The target is an EthD domain-containing protein from the leotiomyceta fungi: MPAIITVAYPRPSGEVKFDLQYYLDKHMPLVSKTWGPSGLKSWTITEHSEGPYVIQAILQWESAGAFGTAAATEGGKEIFADVPNFTDLQPIVLTGEVKGTWSA

The starting binder is an antibody Fv: VH: QVQLQQSGPRLVRPSQTLSLTCAISGDSITSKAAYWSWIRQSPSRGLEWLGRTRLYYTWKNEYAVSVKSRITVNPDTSRNQFTLQLNSVTPEDTALYYCARMQRGFFISGFDYWGQGTLVTVSS VL: QSALTQPASVSGSPGQSITISCTGTSSDVGYGFQVTWYQQHPDKAPKVLLYYQFIRASGVSSRFSGSKSGNTASLTISGLQAEDQADYHCSSPVNQDELVFGGGTKLTVL

The site spans a nonpolar target patch around V7, F80 and V93, a stretch from P84 to Q90, and nearby K17. Antibody residues are labelled heavy or light and numbered sequentially along each chain, and unlabelled residues belong to the target. All structures and outcomes here are computed predictions, not laboratory measurements.

## Heavy Y56R

Heavy Y56, in CDR-H2, rests against target K17, P84, T87 and D88 and hydrogen-bonds to the P84 and T87 backbones. Is heavy Y56R predicted to bind better than the starting design, worse, or the same?

Worse. The mutant cannot be placed reliably on the target, so its contacts are unknown. The starting design remains the current lead.

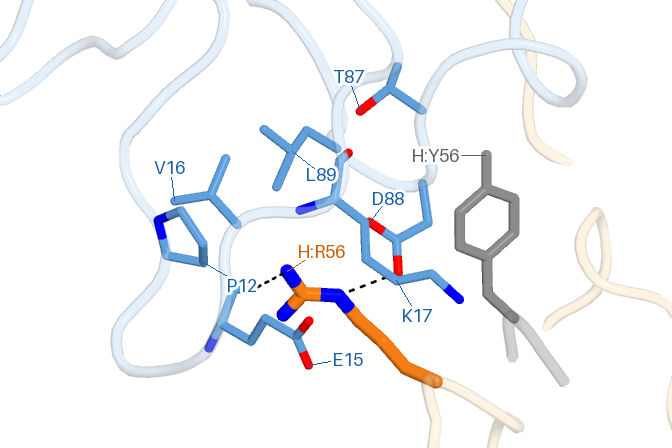
Heavy Y56R near target K17, T87 and D88, with the old side chain gray, the new one orange and target residues blue. Throughout, dashed lines are the polar contacts of just the one model drawn; the discussion ignores those that don't recur across predictions.

## Heavy T58D and G105A

Heavy T58 has no stable target contact, while heavy G105, in CDR-H3, only grazes F80, V83, P84 and Q90. What should we expect heavy T58D and G105A together to do to binding?

Probably strengthen it, and both are carried forward. Heavy D58 forms a salt bridge with K17, and the new methyl of heavy A105 meets F80. Heavy F107 also gains F67 and A71, although some contacts with D88 and a backbone hydrogen bond to F80 disappear. Either mutation could be responsible.

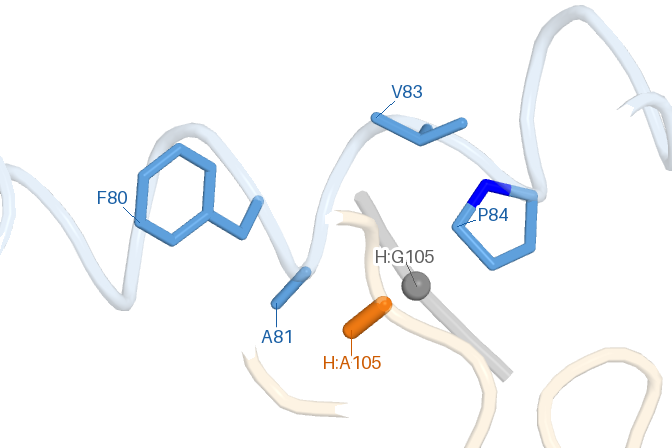
Heavy G105A beside target F80, A81, V83 and P84.

## Heavy Y56F

Heavy Y56 still bonds to the P84 and T87 backbones, and its own backbone now bonds to K17. Does heavy Y56F improve predicted binding?

No, it makes it worse. The ring stays against K17, T87 and D88, but the hydrogen bonds and the P84 contact vanish. The tyrosine hydroxyl probably anchors this loop.

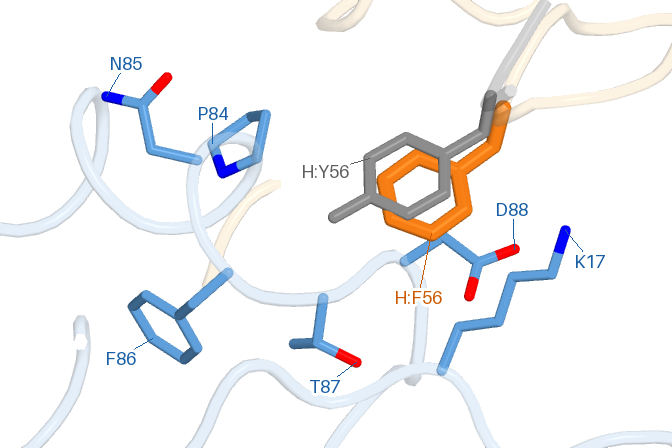
Heavy Y56F with target K17, P84, T87 and D88.

## Heavy F107Y and light Y31F

Heavy F107 lies against F67, A71, F80 and V93, and light Y31, in CDR-L1, against Q90. How does a mutant with heavy F107Y and light Y31F compare with the current lead?

It is predicted to bind worse. Heavy Y107 loses A71, and light F31 merely brushes P10 and I92. A hydroxyl may be unwelcome in the nonpolar patch, or missed on the light chain, but the two effects cannot be separated.

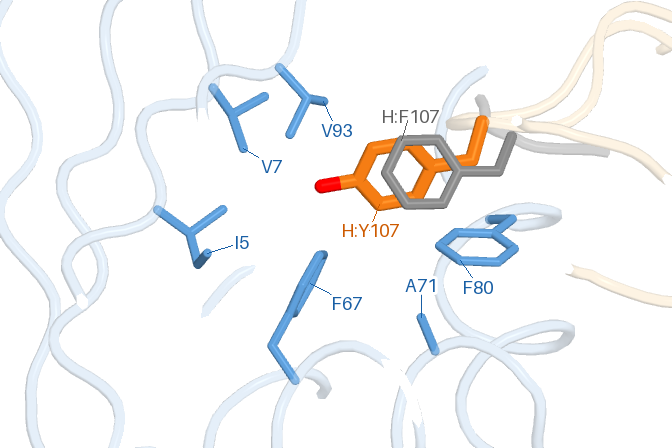
Heavy F107Y among target F67, A71, F80 and V93.

## Heavy A105V

Heavy A105 sits against F80. What is heavy A105V expected to do to binding, if anything?

Probably weaken it. Valine reaches A81 as well as F80, but heavy Y56 and D58 lose their polar links to K17. The extra bulk may nudge the antibody out of position.

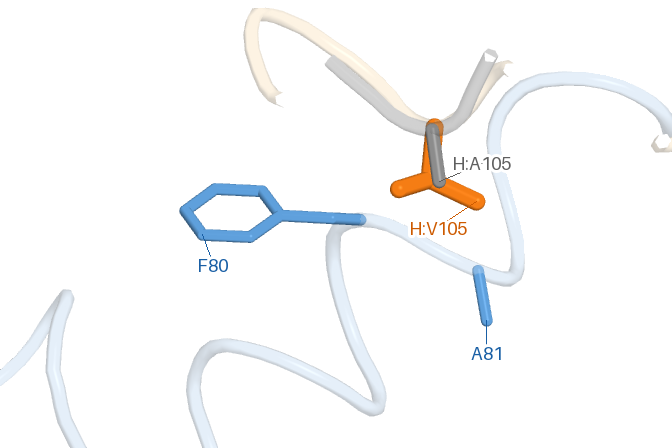
Heavy A105V next to target F80 and A81.

## Heavy R54A and light F54L

Heavy R54, in CDR-H2, forms a salt bridge with D88, and light F54, in CDR-L2, covers G68. Do heavy R54A and light F54L improve binding?

No, predicted binding is far worse. No dependable arrangement of the complex emerges, so contacts cannot explain the drop, and this pair alone cannot show which mutation matters.

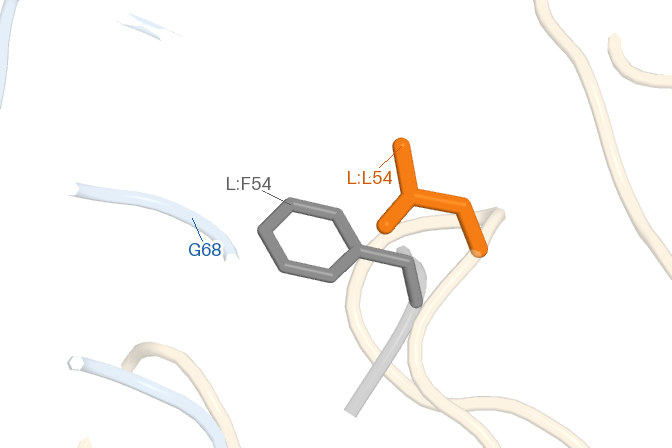
Light F54L beside target G68.

## Heavy Y56R in the current lead

Heavy Y56 touches K17, P84, T87 and D88, and now has heavy D58 as a neighbor. Is heavy Y56R better, worse or the same in this setting?

Worse for predicted binding. Arginine pairs with D88 and bonds to the E15 backbone, but gives up P84 and T87, while heavy Y57 and D58 let go of K17. A new salt bridge apparently cannot replace the tyrosine's fit.

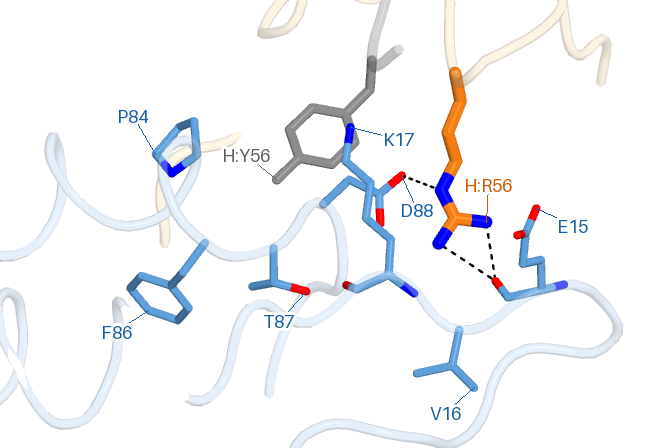
Heavy Y56R with target E15, K17, P84, T87 and D88.

## Heavy Y35N

Heavy Y35, in CDR-H1, only skims D88. How would we expect heavy Y35N to affect binding?

Probably very little, and it is not kept. Asparagine makes no lasting target contact, and gains and losses elsewhere seem to balance. This ring appears dispensable in the current lead.

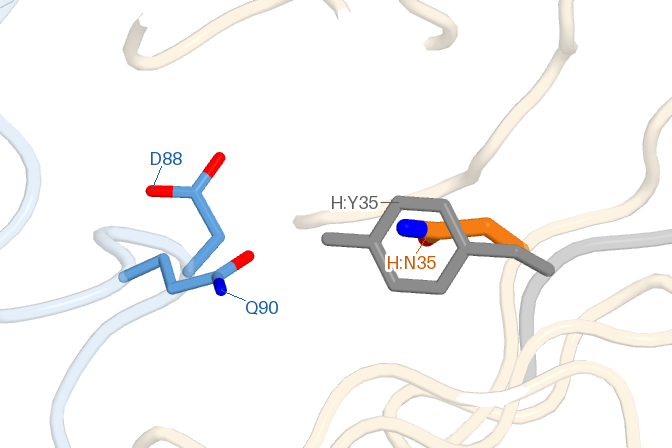
Heavy Y35N near target D88 and Q90.

## Heavy F107L

The ring of heavy F107 contacts F67, A71, F80 and V93. Does heavy F107L improve predicted binding?

Yes, and this mutant becomes the current lead. Leucine keeps only F80, and heavy Y57 leaves K17, but heavy R104 now settles against P84 and D88 and bonds to the T87 backbone. A smaller nonpolar side chain may let the whole of CDR-H3 sit better.

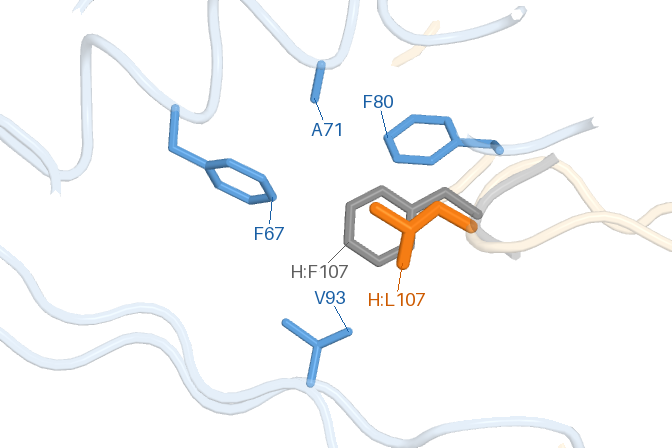
Heavy F107L among target F67, A71, F80 and V93.

## Heavy R54G

Heavy R54 touches D88 and pairs with its charge. Is heavy R54G predicted to bind better than the current lead, worse, or the same?

About the same, so arginine stays. The salt bridge and the contacts of heavy R104 go, perhaps offset by heavy A33 meeting P84 and heavy Y57 regaining K17. This casts suspicion on light F54L in the earlier pair, though both the background and the heavy substitution differ.

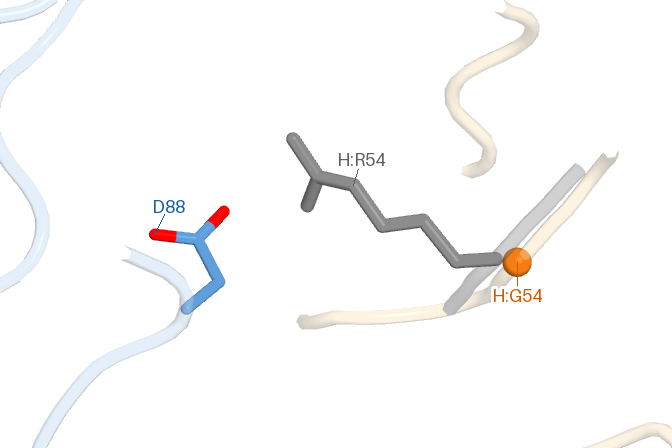
Heavy R54G beside target D88.

## Heavy D58N and L107I

Heavy D58 pairs with K17, and heavy L107 leans on F80. What should heavy D58N with L107I do to predicted binding?

Probably nothing, and neither is kept. Neutral asparagine loses the salt bridge, while isoleucine touches both F80 and V93. Either the two changes offset each other or neither matters much.

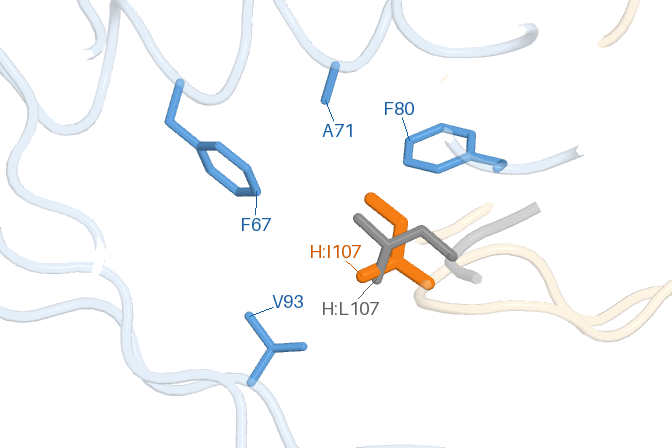
Heavy L107I with target F67, A71, F80 and V93.

## Heavy L107T

Heavy L107 has F80 as its partner. Does the smaller, polar side chain introduced by heavy L107T improve binding?

No, modelled binding gets worse. The antibody shifts, threonine bonds to the P91 backbone instead, and CDR-H2 loses polar links to K17 and P84. Nonpolar contact with F80 likely helps hold the antibody in register.

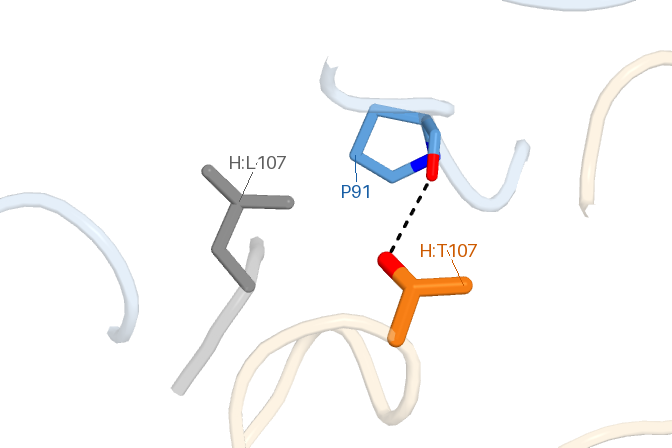
Heavy L107T near target P91, with the old binder laid onto the new pose.

## Heavy Y56Q

Heavy Y56 spans K17, P84, T87 and D88, combining packing with hydrogen bonds. Where does heavy Y56Q stand against the current lead?

Its predicted binding is far worse. Glutamine keeps a bond to the P84 backbone and touches D88, but loses K17 and T87. Taken with the phenylalanine mutant, this suggests that the site needs both ring and hydroxyl.

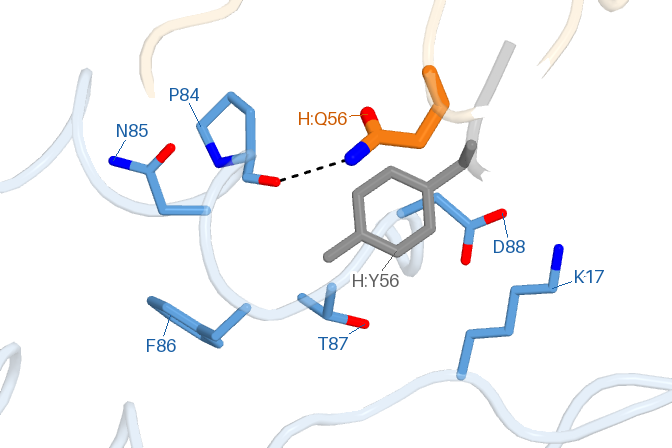
Heavy Y56Q with target K17, P84, T87 and D88.

## Light R56Q

Light R56, in CDR-L2, hydrogen-bonds to K77 through its backbone. What effect on binding is expected from light R56Q?

Probably none, and the current lead stands. Glutamine makes the same backbone bond, which presumably depends little on the side chain.

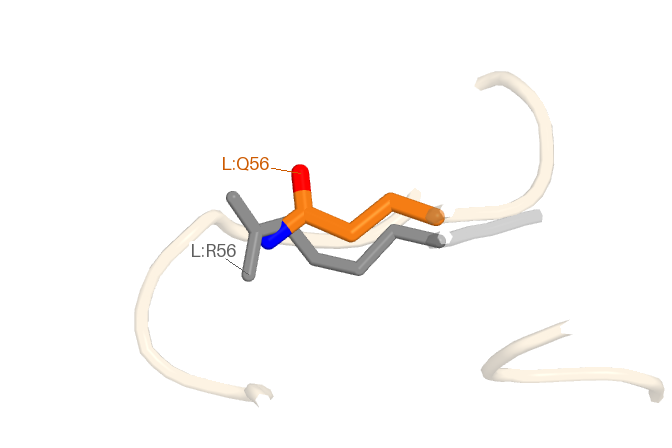
Light R56Q, with no target residue close enough to be drawn.

## Heavy I108L

Heavy I108, in CDR-H3, rests against K77 and F80. Does heavy I108L improve predicted binding?

Yes, by a large margin, and it is kept. Leucine touches the same residues, while heavy A33 gains P84, heavy Y35 bonds to the D88 backbone, and light R56 releases K77. Moving the side-chain branch away from the backbone may ease the loop's fit, though the contacts do not fully explain so large a gain.

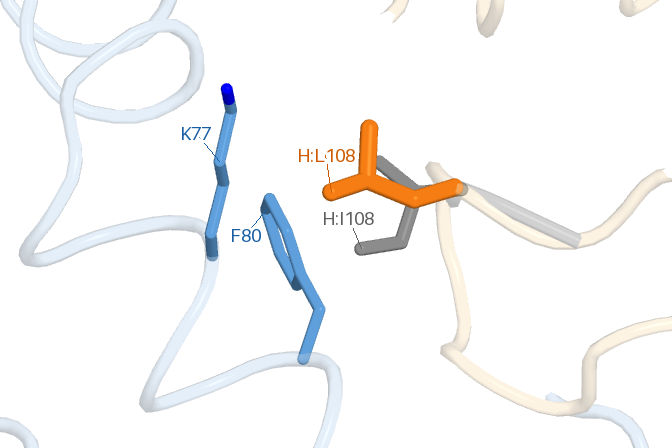
Heavy I108L against target K77 and F80.

## Heavy A105R

The methyl of heavy A105 still meets F80. Is heavy A105R better than the current lead, worse, or the same?

Worse for predicted binding, so alanine stays. Like valine, arginine adds contact with A81 without benefit, which suggests there is little room here.

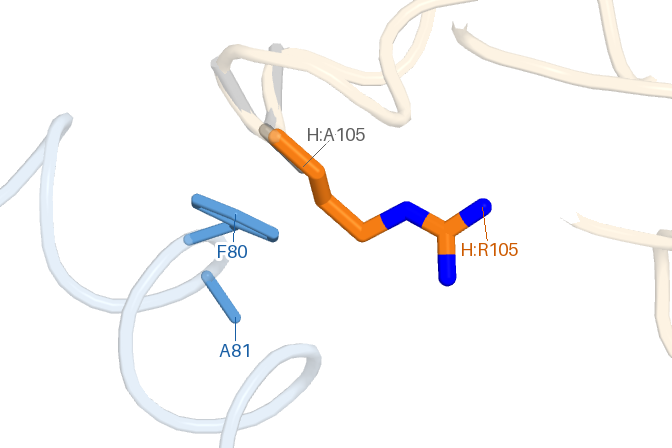
Heavy A105R next to target F80 and A81.

## What does this target want from a binder?

The best design overall carries heavy T58D, G105A, F107L and I108L: VH: QVQLQQSGPRLVRPSQTLSLTCAISGDSITSKAAYWSWIRQSPSRGLEWLGRTRLYYDWKNEYAVSVKSRITVNPDTSRNQFTLQLNSVTPEDTALYYCARMQRAFLLSGFDYWGQGTLVTVSS VL: QSALTQPASVSGSPGQSITISCTGTSSDVGYGFQVTWYQQHPDKAPKVLLYYQFIRASGVSSRFSGSKSGNTASLTISGLQAEDQADYHCSSPVNQDELVFGGGTKLTVL

It is predicted to bind far better than the starting design, and its interface is modelled with confidence.

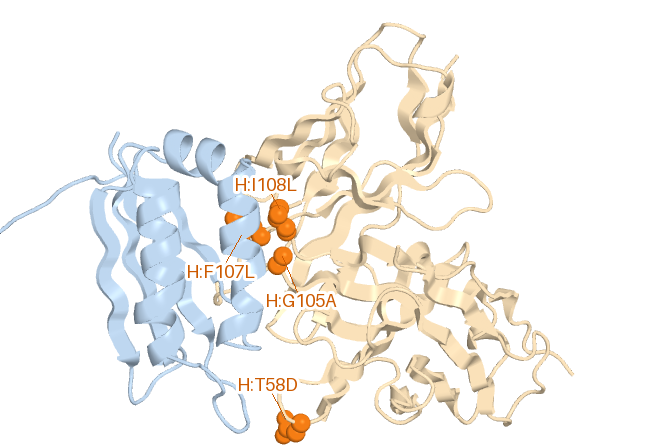
The final complex, with the target pale blue, the binder pale orange and the side chains that differ from the start as orange spheres.

The predictions favor a nonpolar CDR-H3 gathered around target F80. Heavy F106, never mutated, lies across V7, F80, V83, P91 and V93. Beside it, they favor leucine at heavy 108, a medium aliphatic side chain such as leucine at heavy 107, and a small residue such as alanine at heavy 105.

They also favor tyrosine at heavy 56, where it combines ring packing with hydrogen bonds to the P84 and T87 backbones. The salt bridges from heavy R54 to D88 and heavy D58 to K17 look less essential, since each is lost in a roughly neutral mutant. Light Y31, near Q90, and light F54, over G68, are sensible to keep, although each is changed only as part of a pair.

The predictions argue against replacing heavy Y56, going larger than alanine at heavy 105, or putting a polar group at heavy 107. On this surface, how a side chain lets its loop sit appears to matter more than how many target residues it touches.